Mutating a nanobody against a MIP18 family-like protein

The target is a MIP18 family-like domain-containing protein from unclassified Candidatus Peregrinibacteria.

Target sequence: MARKHAKKQGSAKYWKELNKVVDPELNIGIVDLGLIYSIKIKDKNAVVTMTLTSPTCPMANLIIEQIENRMRTFTNLKNVQIEVVWDPPWDKSMINPEIREIMFGF

Starting nanobody, numbered sequentially: QVQLVESGGGLVRTGGSLRLSCAASGSSVSGLPRKWYRQAPGLQREWIATIGSVVPPTYASSVEGRFTGSRENEETVYLYLNNLEPEDTAVYYCEVRDYNRLRSYWGQGTQVTVSS

Predicted starting complex, target first:
Amino acid sequence: MARKHAKKQGSAKYWKELNKVVDPELNIGIVDLGLIYSIKIKDKNAVVTMTLTSPTCPMANLIIEQIENRMRTFTNLKNVQIEVVWDPPWDKSMINPEIREIMFGF
Amino acid sequence: QVQLVESGGGLVRTGGSLRLSCAASGSSVSGLPRKWYRQAPGLQREWIATIGSVVPPTYASSVEGRFTGSRENEETVYLYLNNLEPEDTAVYYCEVRDYNRLRSYWGQGTQVTVSS
């Protein structure tokens, strides 16, 4: 079973905006890195479901702060909630295939 | 050992202003974003502002343009409440969320009362 980015929910504009947040160690957008599992919008309430490359990621708070900020630039949203999940656990197969080939050779 | 303490609430007339503060003690949470909420009697607690560490503040539409947040240092943030109206009467709370420890910390709240 080939791994891919998690199924995208919501409009493409939210996904593009979130990909402007980069992992500071890898300099890869977090959508391309496979960290965003879903973006759900209901009644102007946004829930971003995401993960981190490990439970001990030292940059977690900074990355999440930037995600919240980017989502709040959409003025039609009342609330933005970030939900961090660990299932499924992230691995390198979740990285955008084109970027994975360039950065890691597979 | 993490403590958040809000202060600066009080009684003010319509059109008045107050400065709320949120002081966080504990090296693990100082410097992290601070979120402001309020809860009016009989209503659910609502988010009103986030004072970031590395990004500009954000505000709920109900207070944007009237409330302004700032960070004084890693421990202390302020929320300036301007052009207050009676419907701003509430207990104001500060939260810090630490995703490294999977914990949220809250202060005790500070009462703001706006009279006609």

All structures and binding outcomes here are computer predictions, not measurements.

Problem: Tell me what the nanobody mutations K35->N + V54->I do to predicted affinity for the target.

Solution: They lower it. In the starting design, our baseline, K35 in CDR1 forms a salt bridge with target E68, while V54 in CDR2 rests against target L62. Asparagine lacks the charge for that bridge, a possible cost, but the mutant has no reliable pose to inspect.

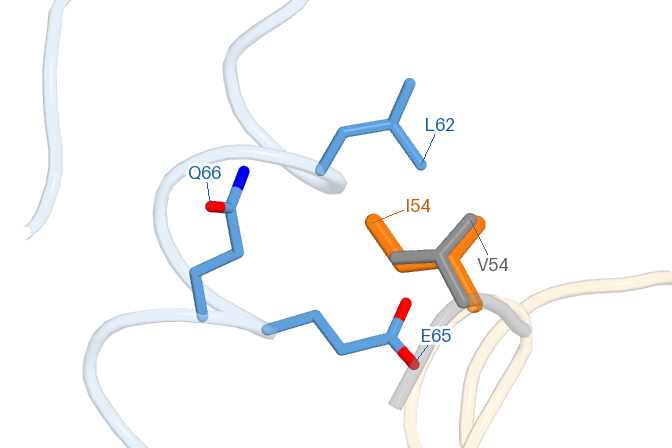
V54->I beside target L62, E65 and Q66, with the old side chain gray, the new one orange and target residues blue. Each close-up shows one of several predicted models, with close polar atoms joined by dashes; some don't hold up in repeat predictions, and the text doesn't count them.

Problem: True or false: compared with the baseline, K35->R + V55->L changes predicted binding very little.

Solution: False; it deteriorates. V55 in CDR2 lies against target E65 and N69 and hydrogen-bonds to E65 through its backbone. Arginine preserves the charge and leucine the hydrophobicity, so shape may matter, though the model cannot place this mutant with confidence.

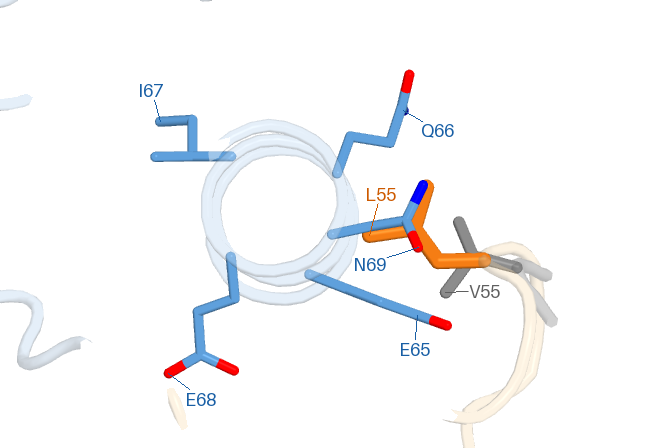
V55->L laid onto the baseline pose, near target E65, Q66 and N69.

Problem: Would D98->S be a step backward for this binder?

Solution: Yes, predicted binding worsens. D98 in CDR3 hydrogen-bonds to target N61. Serine is shorter and uncharged and may not reach that partner; the resulting pose is too uncertain to tell.

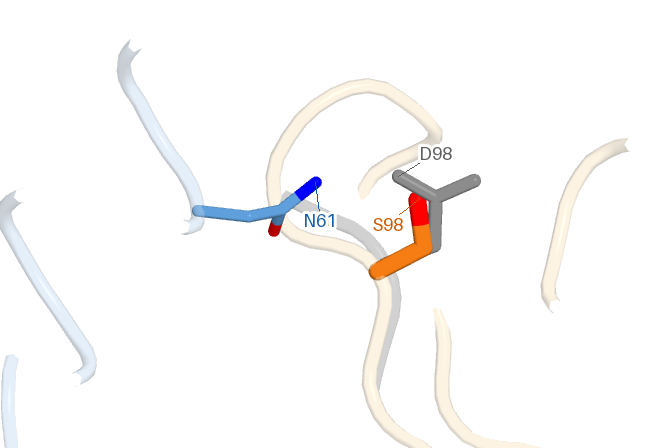
D98->S next to target N61.

Problem: What does T58->F + N100->Q do to expected affinity?

Solution: It reduces it. T58 in CDR2 touches target R72, and N100 in CDR3 hydrogen-bonds to target N61 and the backbone of C57. Both replacements are larger and could disturb these contacts, but no dependable complex emerges.

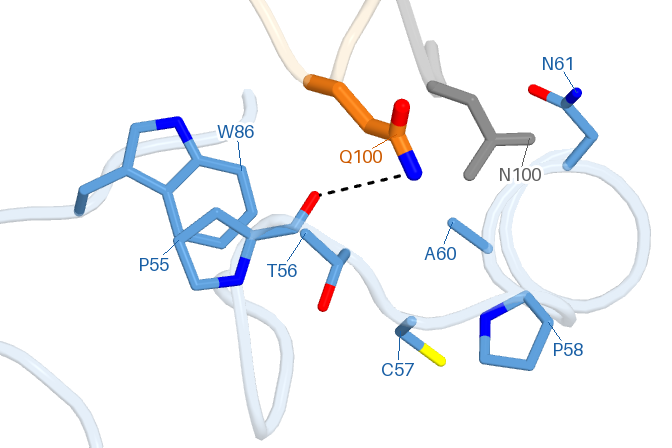
N100->Q among target residues including C57, P58 and N61.

Problem: True or false: G52->S + Y99->K makes little difference to modelled binding.

Solution: False; it weakens, and the pose is uncertain. G52 in CDR2 only grazes target E65, while Y99 in CDR3 covers target I64 and V84. Lysine's charge may suit that hydrophobic patch poorly, or serine may crowd the space glycine leaves.

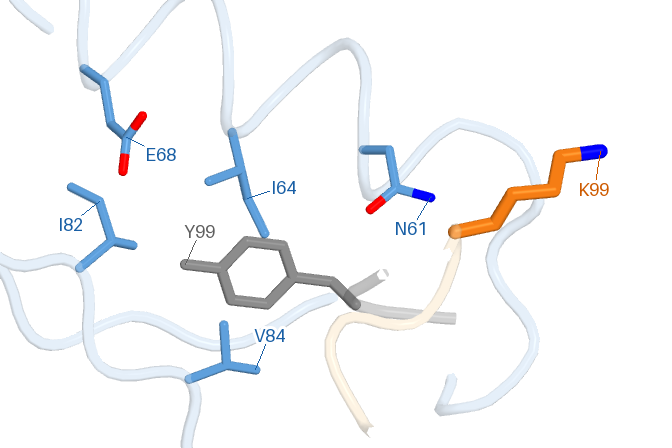
Y99->K superimposed on the baseline pose, near target N61, I64 and V84.

Problem: Would L32->Q set the binder back?

Solution: Yes, it is predicted to bind less well. L32 in CDR1 leans on target N61. Glutamine could in principle hydrogen-bond with that asparagine, but no trustworthy pose shows it doing so, and the contacts leave the loss unexplained.

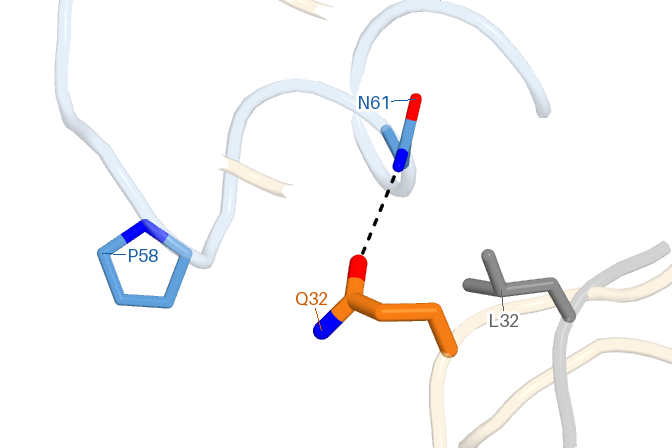
L32->Q beside target P58 and N61.

Problem: Tell me how R34->M + V54->I + P57->N + R101->T affects computed affinity.

Solution: It falls, and the placement is unreliable. Of these binder residues, only V54 holds the target steadily, at L62 and E65. R34 in CDR1, P57 in CDR2 and R101 in CDR3 might influence loop shape, but we cannot single out a cause.

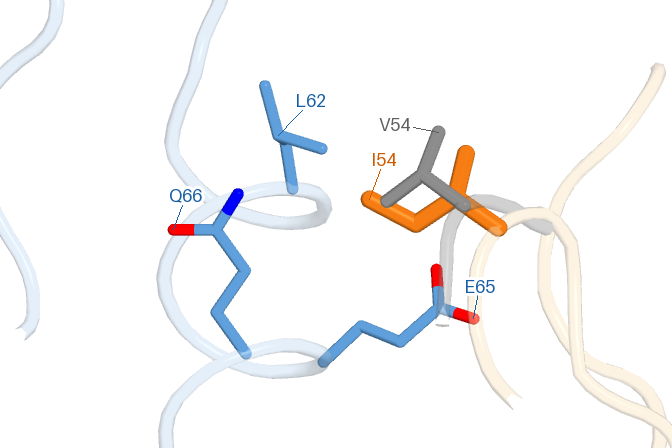
V54->I with target L62, E65 and Q66.

Problem: True or false: K35->R + G52->K + V54->K + Y99->M leaves predicted binding much as it is.

Solution: False; it declines. Two new lysines near target E65 might seem attractive, but one replaces tiny glycine and the other a valine touching hydrophobic target L62. With the binder's contacts to E68, I64 and V84 also altered and no firm pose, the blame cannot be divided.

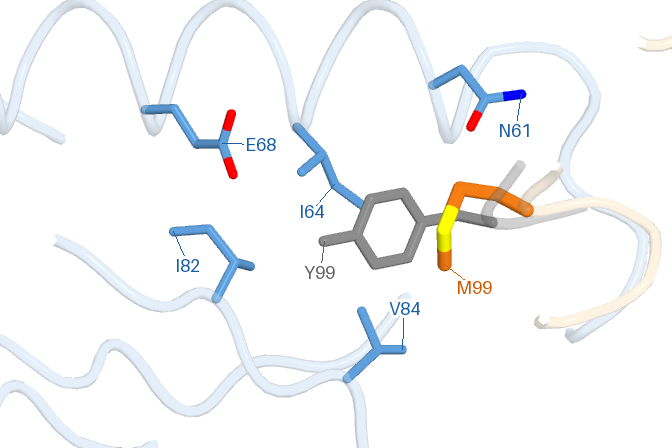
Y99->M from this mutant, laid onto the baseline pose near target N61, I64 and V84.

Problem: Would Y99->M alone be a step backward?

Solution: Yes, modelled binding worsens, with no convincing pose. Methionine is hydrophobic but lacks tyrosine's broad ring. We can infer that, in this baseline, the ring helps cover target I64 and V84.

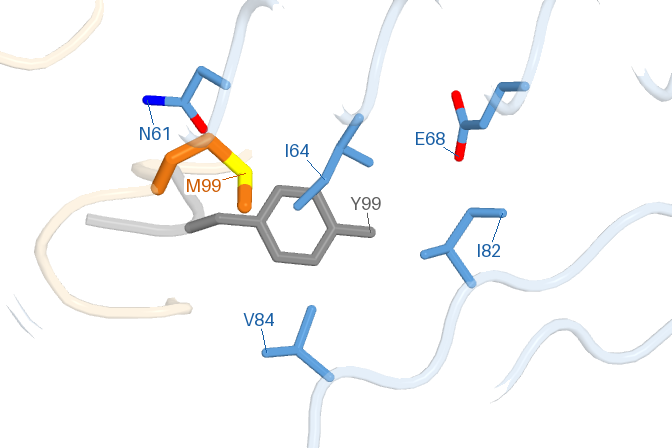
Y99->M overlaid on the baseline pose, facing target N61, I64 and V84.

Problem: What does G52->L + D98->E do to predicted affinity?

Solution: It lowers it. Leucine adds bulk beside target E65, and glutamate lengthens the side chain that hydrogen-bonds to target N61. Either could spoil the fit, and the model settles on no clear arrangement. The starting design is still our baseline.

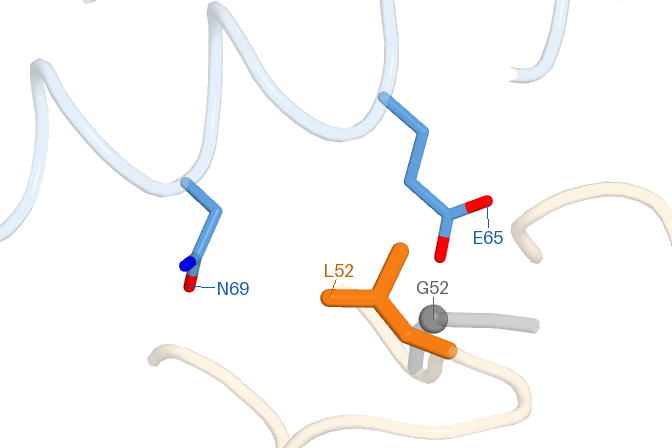
G52->L placed on the baseline pose, near target E65 and N69.

Problem: True or false: V54->I + R101->T barely changes computed binding.

Solution: False; it improves. I54 keeps valine's contact with target L62 and its backbone hydrogen bond to E65, and now also packs against E65 and Q66. Position 101 makes no steady contact before or after, but nearby, binder Y99 gains target I82 and binder L102 gains target V84. Isoleucine's extra carbon plausibly fills space, though V54->I also appears in two weaker mutants and is never tested alone. This pair becomes the baseline.

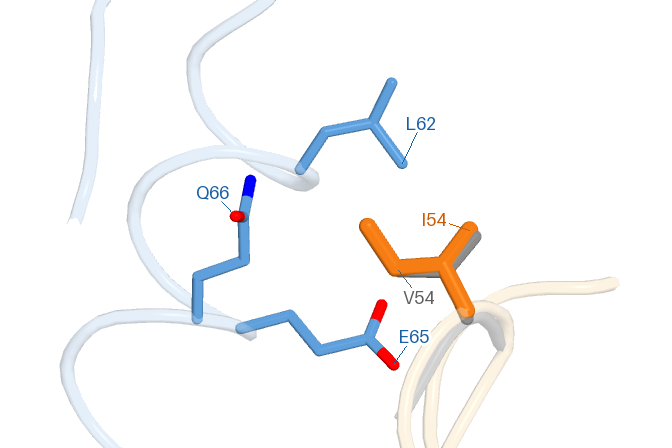
V54->I against target L62, E65 and Q66.

Problem: Would L32->T + K35->N + P57->N + Y99->M be a step backward?

Solution: No, it is a large predicted step forward. N35 trades the salt bridge with target E68 for a hydrogen bond to target R72. T32 only brushes target N61, and N57, like the proline, has no steady contact. M99 packs on N61, giving up tyrosine's backbone bond to it and its contacts with target I64, I82 and V84. Binder D98 also loses its bond to N61.

Meanwhile the framework gains hydrogen bonds: binder Y37 to target R72, binder Q44 to target N45, and the backbone of binder R45 to target N79. The nanobody appears to sit differently, which might explain why Y99->M is tolerated here although it hurts alone. No one mutation earns the credit, and all four enter the baseline.

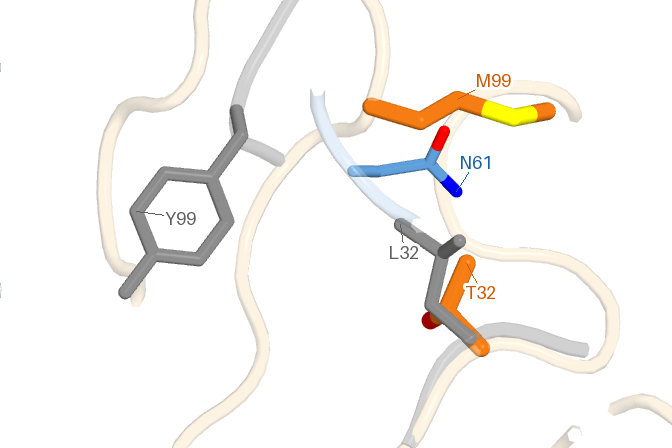
Y99->M and L32->T near target N61, with the old binder laid onto the new pose.

Problem: Tell me what G52->D does to expected affinity.

Solution: It lowers it sharply, leaving no credible pose. Aspartate puts a negative charge beside target E65, so repulsion is plausible. But mutants carrying serine, lysine or leucine here also lose ground, albeit with other mutations, so lack of room may be the common cause.

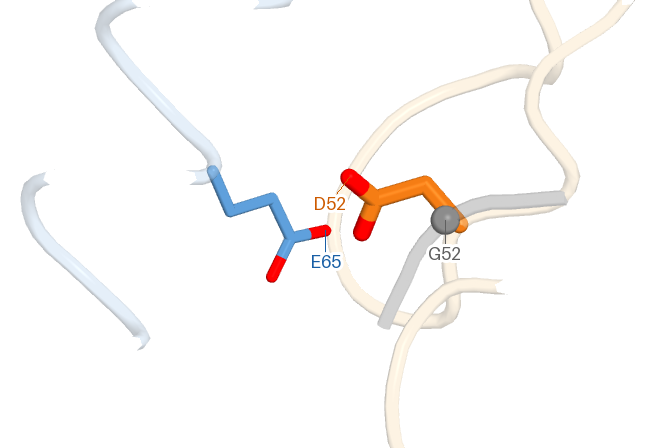
G52->D superimposed on the baseline pose beside target E65.

Problem: True or false: S53->G + R97->K has little effect on predicted binding.

Solution: False; it deteriorates greatly. S53 in CDR2 holds target E65 through both backbone and side chain, and glycine removes the hydroxyl. R97 in CDR3 lies on target I64 and forms a salt bridge with E68; lysine keeps the charge but offers fewer hydrogen-bonding directions. With the pose in doubt, either loss could be responsible.

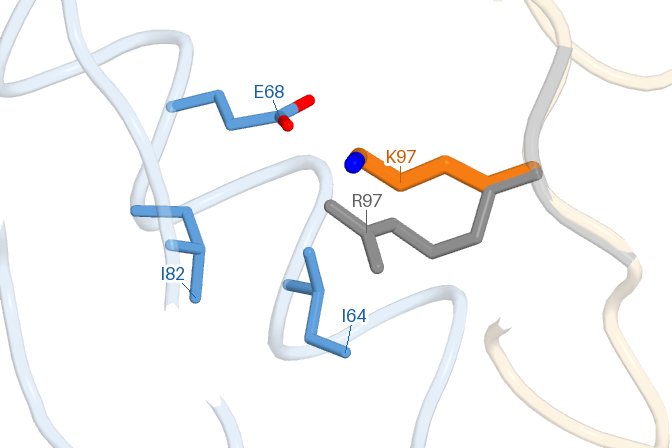
R97->K laid onto the baseline pose, near target I64, E68 and I82.

Problem: Would P33->A set this binder back?

Solution: No, modelled binding improves. Alanine at this CDR1 position touches target E65 just as proline does. The differences appear in CDR3: R97 gains hydrogen bonds to the backbone and side chain of target N61, and L102 gains N61 while leaving target V84. Removing proline's rigid ring may let the loops settle better. We carry A33 into the baseline.

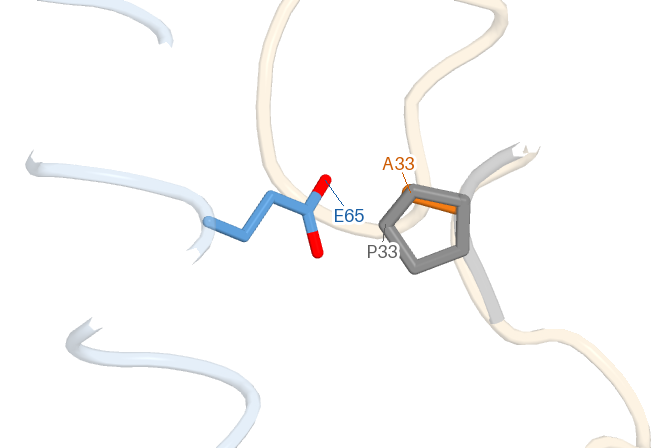
P33->A beside target E65.

Problem: What does N35->D + S53->T + I54->Y + R97->T do to computed affinity?

Solution: It drops steeply, and the pose becomes unreliable. Threonine is probably too short to reproduce R97's links to target N61 and I64, and has no charge for E68. T53 and Y54 add bulk around target E65. D35 could pair with target R72, but any such benefit is hidden.

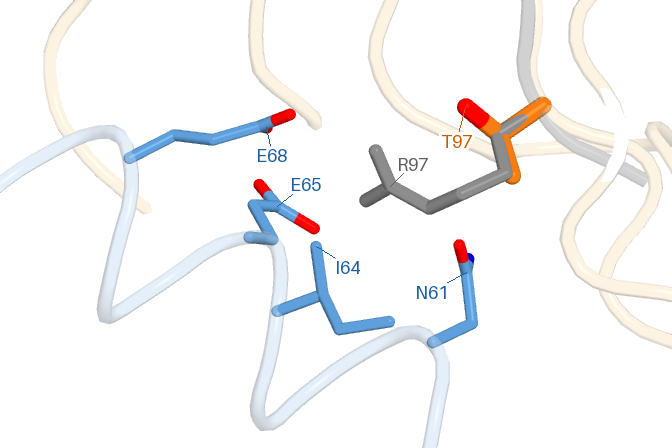
R97->T overlaid on the baseline pose, near target N61, I64, E65 and E68.

Problem: True or false: T32->I + T50->P hardly alters predicted binding.

Solution: False; it becomes far weaker, with no dependable pose. T32 makes only glancing contact with target N61, whereas T50 in CDR2 hydrogen-bonds to target R72. Proline removes the hydroxyl and constrains the backbone, making it the likelier culprit, though neither mutation is isolated.

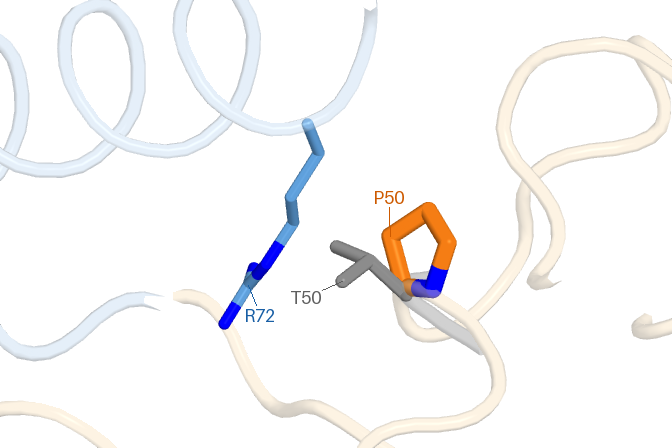
T50->P placed on the baseline pose beside target R72.

The best design carries L32->T + P33->A + K35->N + V54->I + P57->N + Y99->M + R101->T. It is predicted to bind far better than the start, and its interface is modelled with confidence.

Final nanobody: QVQLVESGGGLVRTGGSLRLSCAASGSSVSGTARNWYRQAPGLQREWIATIGSIVPNTYASSVEGRFTGSRENEETVYLYLNNLEPEDTAVYYCEVRDMNTLRSYWGQGTQVTVSS

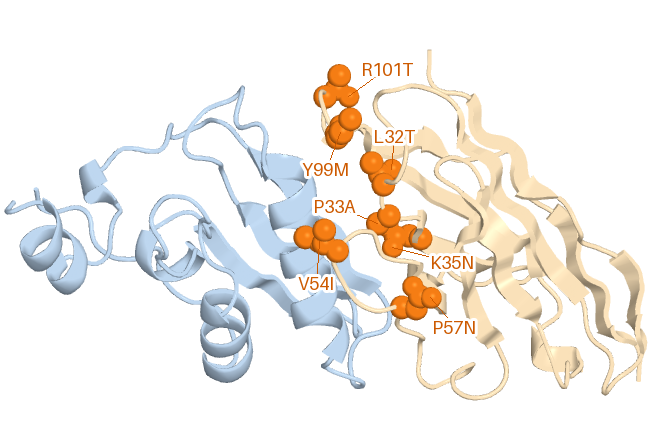
The final complex, with the target pale blue, the binder pale orange and side chains that differ from the start as orange spheres.

So what does this target want? The predictions favor a binder that follows the helical face from target A60 to R72. Around target E65, they favor a small alanine at binder position 33, serine at 53 for hydrogen bonding, and branched hydrophobic I54 and V55, whose backbones bond to E65 while their side chains cover target L62, Q66 and N69. In CDR3, a long, positive R97 links target N61, I64 and E68, supported by hydrophobic M99 and L102. Target R72 is met by neutral polar side chains, binder N35, Y37 and T50, with aromatic W47 alongside. Binder framework residues Q44, R45 and W47 extend the hydrogen bonding to target N45 and N79.

The predictions argue against replacing binder G52, especially with an acid. Less certainly, since these mutations come in groups, they discourage proline at 50 and substitutes for S53 or R97. They also caution against judging a mutation outside its setting: Y99->M weakens predicted binding alone, yet belongs to the combination that improves it most.